Edits to a nanobody against a MobA-like NTP transferase domain

The target was a MobA-like NTP transferase domain-containing protein from Thermoprotei.

Target sequence: MVGGFRIIIMAGGVGSRFGGPHKLLAEVCGERLIERVVRIASSIGEPIVVVSPHTKKYLEGICARHRCIETRGAGYPEDLYEALSKVGRPVLILPGDMPFISADILVDFVRRALKATEPIATMRVCRNNVCEAIGVSFAKATGWGWVDIDYSYSPELMDIDTLEDLLRAEEICGSMVEG

Starting nanobody, numbered sequentially rather than by an antibody scheme: QVQLQESGGGLVQPGGSLRLSCAASGFTVSSYNMYWVRQAPEKGLEWVSTIYGRDGTTYYKDSVKGRFTVSRDNAKNTLYLQMNSLKPEDAAQYYCAKWDDKSKDPFAFQRPSGYRGQGTQVTVSS

In silico complex, binder last:
């Protein structure tokens, strides 16, 4: 158990490709996206939900039950900078829109990040010889430098950007339940 | 090919003013959130200002609010930062940066990539 380190869940975005800032309240497998990420984060550390003026009214229920901090909503880089200054390091950074993220893969990522010498580790997901970041990083210390830690794609690393993604995720729920 | 080129830096006395320019090519400035960030010696990148691409709403770091103004000229595809009442703590290498909300790298600005230009130096000294 790696409990006691902090986990910030970036939930301040406007959700433009999904149709609005309410994206993280969308349900997959009967559970809201944000609720699942908070639940998984709670199993491995101390979750802190980062909200903005764009999202805070939609997330009032979450913030009544879980620790939230508010950033000014000036954009992801500023909101991240602000959140890091309030929470400190070490910290795991997560997006709020991963319907199938597991504690095991996050623990594996943190273990690998802790072995690296660089102050920042970023998860990339590789599919068809293309590797992309997915919003998961571990910031151990202040400083300049990063390492990429690559994982092969699996459904547990899926994120939701569009309504089409939501429909695809629901199809996966059906397969997992029967299987 | 996305390119950003900052200019307009220089040496100024405390209380002075400078106007930075960021000429963009390979994309339309008004289609993206654009940022001014800065880096002083032995410090990490520090956010200074944002202008939202969609609606032009502006945001500022508290210590520069009221002194700095970000703007853009969409016809020239250029971003500006008007800096007034400059202080010694404003001395830094200044960069303009493009942000696409499809980016999923939390620390994209720390990478040597096409997200920001080469920078322009602002020096504030008596």
């Amino acid at each position: 158990m790696v409990g006691g380190f902090r986990i910030i869940i970036m939930a301040g975005g406007v959700g433009s490709r999904f149709g609005g800032p309410h994206k993280l309240l969308a349900e997959v497998c009967g559970e809201r996206l944000i609720e699942r990420v908070v639940r998984i984060a709670s199993s491995i550390g101390e979750p802190i939900v980062v909200v903005s003026p764009h999202t805070k009214k939609y997330l009032e229920g979450i913030c009544a039950r879980h620790r939230c901090i508010e950033t000014r909503g000036a954009g992801y880089p500023e909101d991240l900078y602000e959140a890091l200054s309030k929470v400190g390091r070490p910290v795991l950074i997560l997006p709020g829109d991963m319907p199938f993220i597991s504690a095991d893969i996050l623990v594996d990522f943190v273990r690998r990040a802790l072995k690296a010498t660089e102050p920042i580790a970023t998860m990339r997901v590789c599919r068809n010889n293309v590797c992309e970041a997915i919003g998961v990083s571990f910031a151990k210390a202040t400083g300049w430098g990063w390492v990429d830690i690559d994982y092969s794609y699996s459904p547990e690393l899926m994120d939701i950007d569009t309504l089409e993604d939501l429909l695809r995720a629901e199809e996966i729920c059906g397969s997992m339940v029967e299987g | 090919q996305v390119q950003l080129q900052e200019s307009g830096g220089g040496l100024v006395q405390p209380g002075g003013s400078l106007r930075l320019s960021c000429a963009a090519s390979g994309f339309t400035v008004s289609s993206y959130n654009m940022y001014w960030v800065r880096q002083a010696p032995e410090k990490g990148l520090e956010w200074v200002s944002t202008i939202y691409g969609r609606d032009g709403t502006t945001y500022y770091k508290d210590s520069v609010k009221g002194r700095f103004t970000v703007s853009r000229d969409n016809a020239k595809n250029t971003l500006y930062l008007q800096m007034n009442s400059l202080k010694p703590e404003d001395a830094a290498q200044y960069y303009c940066a493009k942000w696409d909300d499809k980016s999923k790298d939390p620390f994209a600005f720390q990478r040597p990539s096409g997200y920001r230009g080469q920078g322009t130096q602002v020096t504030v000294s008596s």

All structures here were predicted, and every judgment of binding was computed from them, not measured.

1. The binder was altered by Y59R in CDR2, and its predicted grip on the target tightened. Tyr59 had rested against target Ala74, whereas the arginine found no lasting partner, so its own contacts did not explain the gain. The benefit may have been indirect: binder Tyr35 and Thr50 both picked up target Glu78, and neighbouring hydrogen bonds rearranged. This mutant became the baseline.

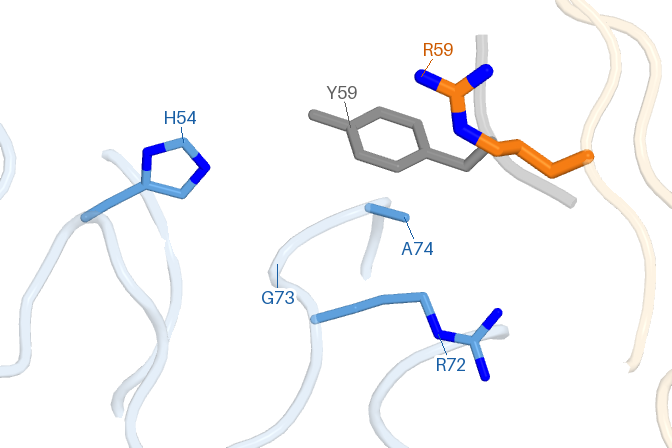
Y59R near target His54, Arg72, Gly73 and Ala74, with the old side chain gray, the new one orange and target residues blue. Dashes in these pictures mark polar contacts in a single prediction; the text counts only contacts that most of the models share.

2. Next came R111Q in CDR3, which greatly diminished predicted binding. Arg111 had lain against target Trp146 and formed a salt bridge with target Asp148. Glutamine is shorter and neutral, so it presumably could replace neither the reach nor the charge. The mutant could not be placed reliably on the target, and Arg111 stayed.

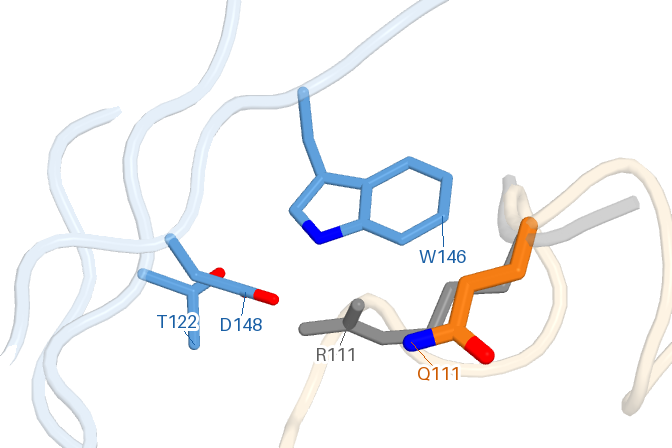
R111Q with target Thr122, Trp146 and Asp148.

3. The mutant combining T50N, P106F and R111L was expected to bind far more weakly than the baseline. Binder Thr50 had hydrogen-bonded to target Glu78, while Pro106 in CDR3 had nestled among target Tyr76, Ile93, Gly135 and Ser137. Phenylalanine might have overfilled that space, and leucine at 111 could not keep the salt bridge. No trustworthy complex emerged, and the edits were dropped without any one being singled out.

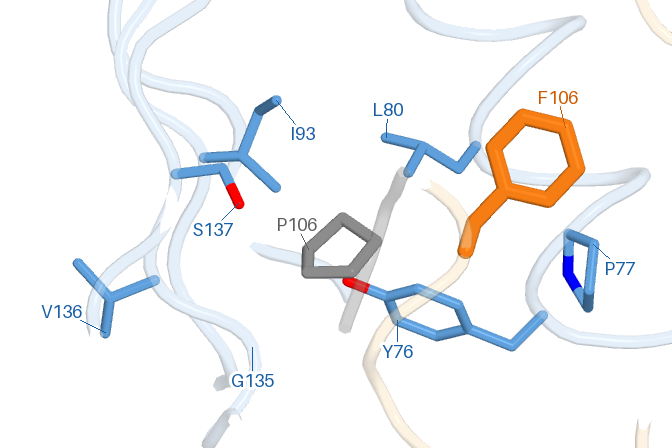
P106F among target Tyr76, Pro77, Leu80, Ile93, Gly135, Val136 and Ser137.

4. Versus the baseline, the W99V mutant was predicted to be much the weaker binder. Trp99 in CDR3 had covered target Tyr76 and Pro77, two rings well suited to a broad aromatic face. Valine, though hydrophobic, was probably too small to span them. The model settled on no convincing arrangement, and the tryptophan was retained.

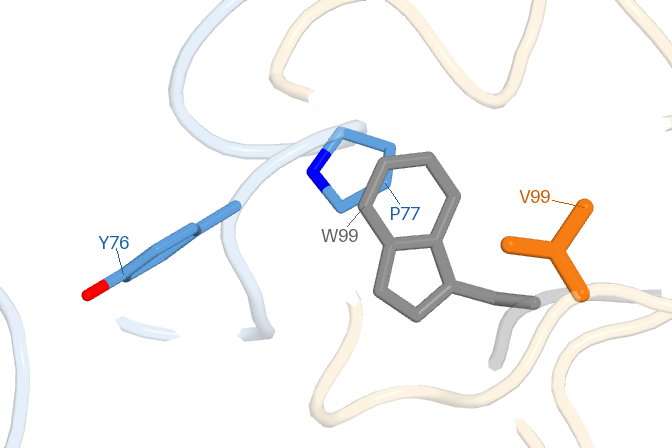
W99V beside target Tyr76 and Pro77.

5. CDR3 was altered by Q110L, S113K and G114A together, and the modelled grip loosened. Binder Gln110 had touched target Trp144 and hydrogen-bonded to the backbone there and at Gly143. Leucine, whose side chain cannot make such bonds, lay against target Trp146 instead. The binder shifted, and its Tyr35 stopped packing against target Pro77 and Glu78, although it gained a hydrogen bond to the latter. Positions 113 and 114 had no stable contact before or after, but could have affected loop shape. None of these edits was kept.

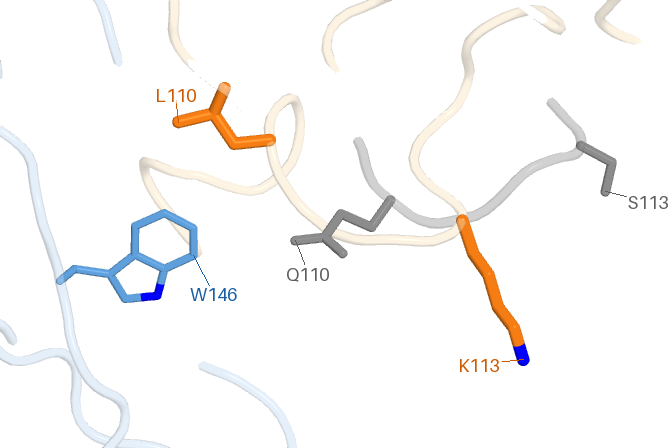
Q110L and S113K with target Trp146, the old binder superimposed on the new pose.

6. K104R, in CDR3, left predicted binding essentially unaffected. Lys104 had formed salt bridges with target Asp159 and Asp161. Arginine paired with target Asp97 and Asp159 instead, while preserving the packing against Ile134 and the backbone hydrogen bond with Gly135. This acidic patch seemed to accept either long, positive side chain. The baseline kept its lysine.

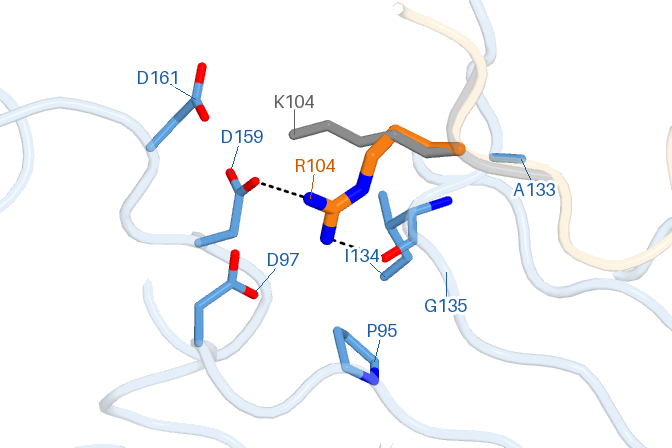
K104R with target Asp97, Ile134, Gly135, Asp159 and Asp161.

7. With Q110L alone, the binder was expected to hold the target far more weakly than the baseline did. Leucine still touched target Trp144, but the hydrogen bonds to the target backbone were gone, and binder Arg116 also lost contact with that tryptophan. The glutamine's amide therefore appeared to supply something that packing could not. The setback exceeded that of mutant 5, suggesting that the accompanying edits there had partly compensated. Gln110 stayed.

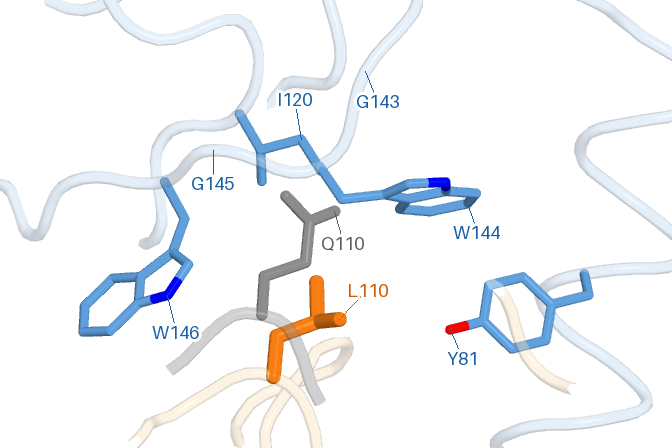
Q110L near target Gly143, Trp144, Gly145 and Trp146.

8. Against the baseline, K104D gave a far weaker binder in the prediction. Aspartate preserved the contacts with target Ile134 and Gly135, but gave up the salt bridges and set a negative charge beside target Asp159. Since arginine had been tolerated, charge was the likely explanation, even though the lysine had itself sat near the positive target Arg17. The edit was discarded.

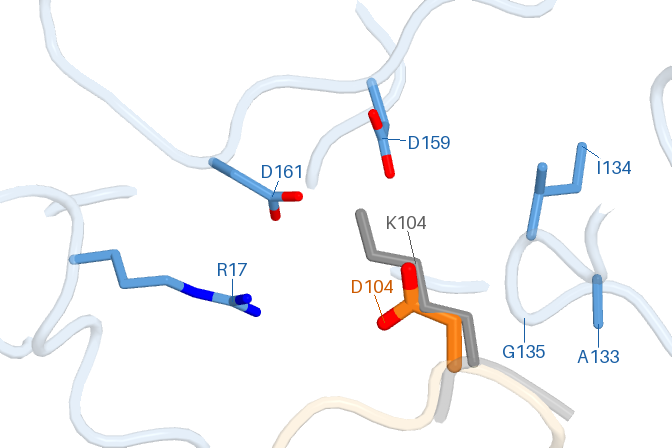
K104D with target Arg17, Ile134, Gly135, Asp159 and Asp161.

9. The binder was altered by W99Y, and its computed grip loosened sharply. As with valine, no dependable binding mode was found. An aromatic ring as such was apparently not enough, and covering target Tyr76 and Pro77 may have required the size and shape of the indole. Trp99 remained in the baseline.

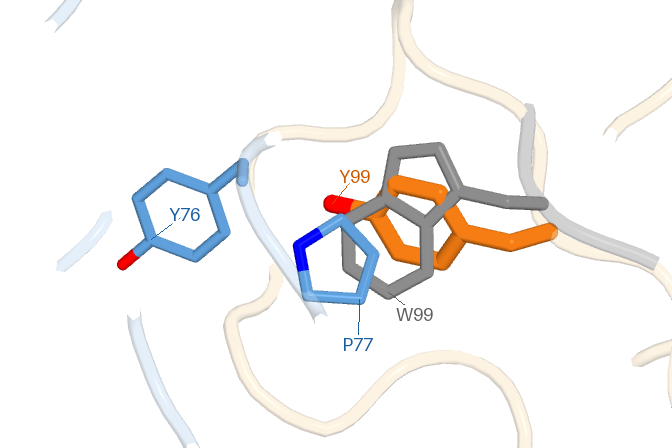
W99Y beside target Tyr76 and Pro77.

10. Y35T, Y52W and R111Y were examined together, and predicted binding fell steeply. Tyr35 in CDR1 had leaned on target Pro77 and Glu78, and Tyr52 in CDR2 had hydrogen-bonded to Glu78 and the backbone of target Ala74. The edits shrank the first, enlarged the second and removed the charge facing target Asp148. Any of these could have mattered, and the complex was too uncertain to show new contacts. The baseline stood.

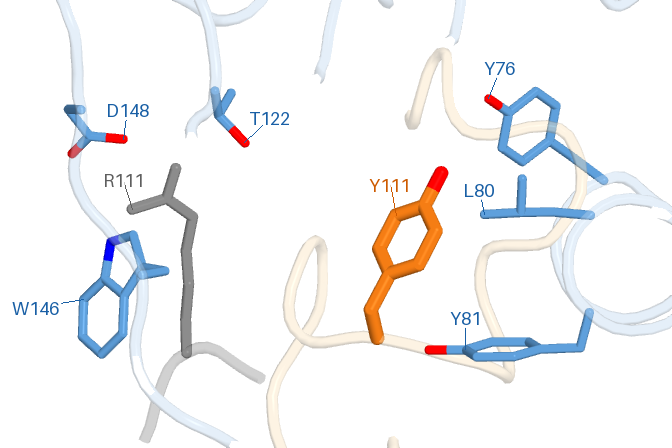
R111Y with target Tyr81, Thr122, Trp146 and Asp148, the mutant superimposed on the earlier design's pose.

11. The F109E mutant was expected to bind much more weakly than the baseline. Phe109 in CDR3 had sat against target Pro77 and Tyr81, and glutamate kept only the proline. The binder moved, pulling its Tyr35 off target Pro77 and Glu78. Putting a carboxylate on this largely nonpolar helix surface was probably costly, as was losing the ring. Phe109 was retained.

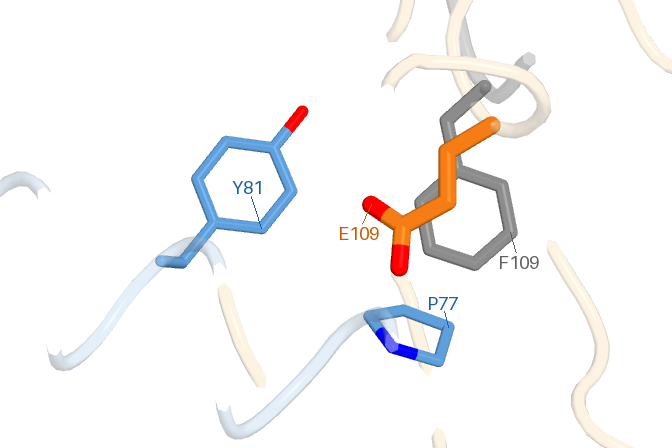
F109E beside target Pro77 and Tyr81.

12. Versus the baseline, the Y52K mutant was predicted to be the stronger binder. Lysine kept the hydrogen bond to the backbone of target Ala74 but lost the tyrosine's bond to target Glu78. A positive charge near that glutamate may have helped, although no salt bridge appeared in this model and the contacts alone did not account for the gain. Y52K joined Y59R in the baseline.

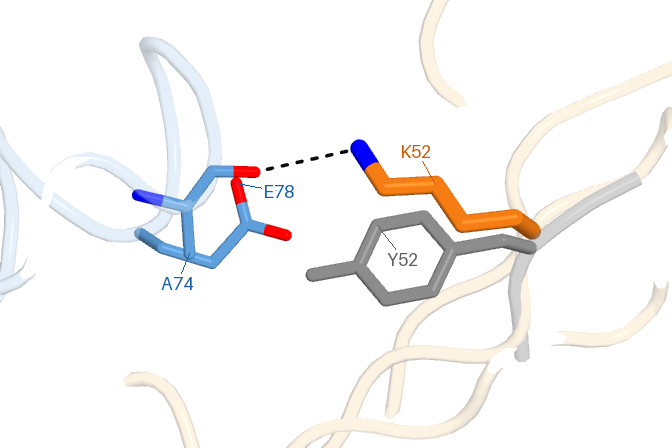
Y52K with target Ala74 and Glu78.

13. The binder was altered by V29I, R59Y and S113P, and its modelled grip tightened. R59Y restored the original tyrosine, which touched target Ala74, as the arginine by then also had. Neither position 29 in CDR1 nor 113 in CDR3 held a steady contact before or after. Elsewhere, binder Lys52 now formed a salt bridge with target Glu78, and binder Pro106 regained target Tyr76. Proline at 113 might have stiffened CDR3 usefully, but the contributions could not be separated. The whole set was carried forward.

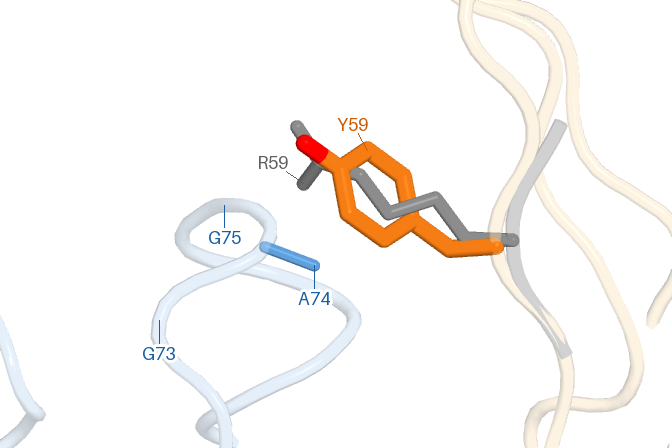
R59Y near target Gly73, Ala74 and Gly75.

14. Y59W was then examined, and computed binding was about the same. The larger ring kept target Ala74 and also reached target Arg72, while binder Tyr35 lost a hydrogen bond to target Glu78. These changes may have offset each other. The baseline kept Tyr59.

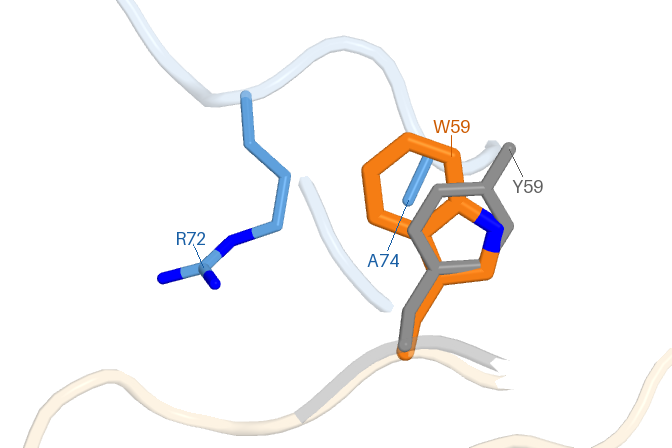
Y59W with target Arg72 and Ala74.

15. Compared with the baseline, the Y59M mutant was expected to bind more weakly. Methionine still met target Ala74, but Trp47 in the binder's framework lost its contact with target Tyr81. Because arginine had served well here in an earlier background, an effect on neighbouring residues seemed likelier than a strict need for a ring. The edit was not kept.

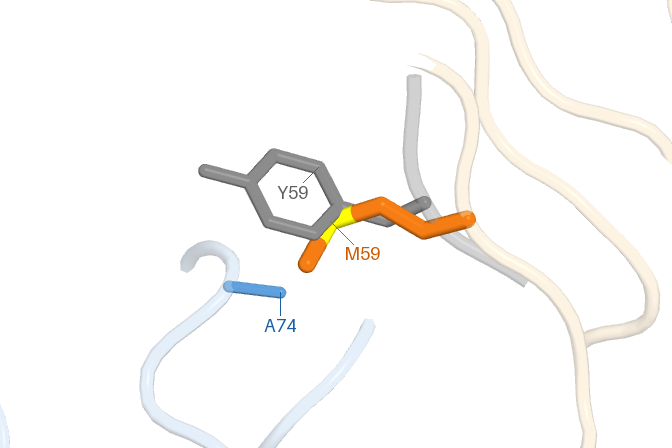
Y59M beside target Ala74.

16. Against the baseline, the R111P mutant was predicted to be by far the weaker binder. Proline gave up both the packing against target Trp146 and the salt bridge to Asp148, and only grazed target Trp144. Binder Trp99 also lost target Tyr76, and binder Pro106 lost target Ile93, suggesting that the disturbance spread along CDR3. Arg111 stayed.

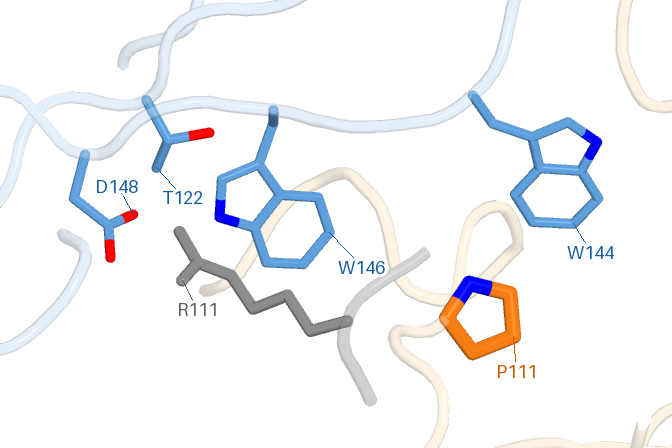
R111P with target Thr122, Trp144, Trp146 and Asp148.

The best design overall was mutant 13, which differed from the start by V29I, Y52K and S113P, position 59 having returned to tyrosine. Its interface was modelled with confidence, and it was predicted to bind far better than the starting nanobody.

Final sequence: QVQLQESGGGLVQPGGSLRLSCAASGFTISSYNMYWVRQAPEKGLEWVSTIKGRDGTTYYKDSVKGRFTVSRDNAKNTLYLQMNSLKPEDAAQYYCAKWDDKSKDPFAFQRPPGYRGQGTQVTVSS

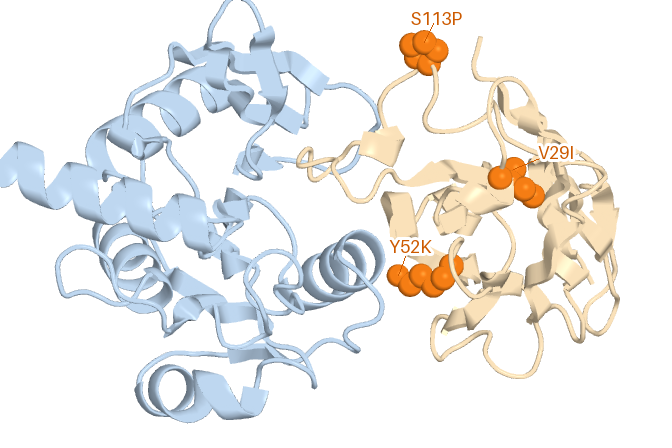
The whole final complex, with the target pale blue, the binder pale orange and the side chains changed by V29I, Y52K and S113P as orange spheres.

The predictions favored a binder that matched this target's mixed surface chiefly through CDR3. That meant tryptophan at 99 over target Tyr76 and Pro77, phenylalanine at 109 against target Pro77 and Tyr81, and lysine or arginine at 104 for the acidic patch around target Asp159. It also meant glutamine at 110 for the target backbone at Gly143 and Trp144, and arginine at 111 for target Trp146 and Asp148. Binder Pro106 and Phe107 occupied a largely hydrophobic patch around target Ile93, although neither was tested alone. Outside CDR3, binder Tyr35, Trp47 and Thr50 gathered around target Glu78, where lysine at 52 was preferred to tyrosine. Position 59 was more permissive, with tyrosine and tryptophan about equal and methionine poorer. The changes most clearly disfavored were an acid at 104 or 109, a smaller side chain at 99, leucine at 110, and every replacement tried for Arg111.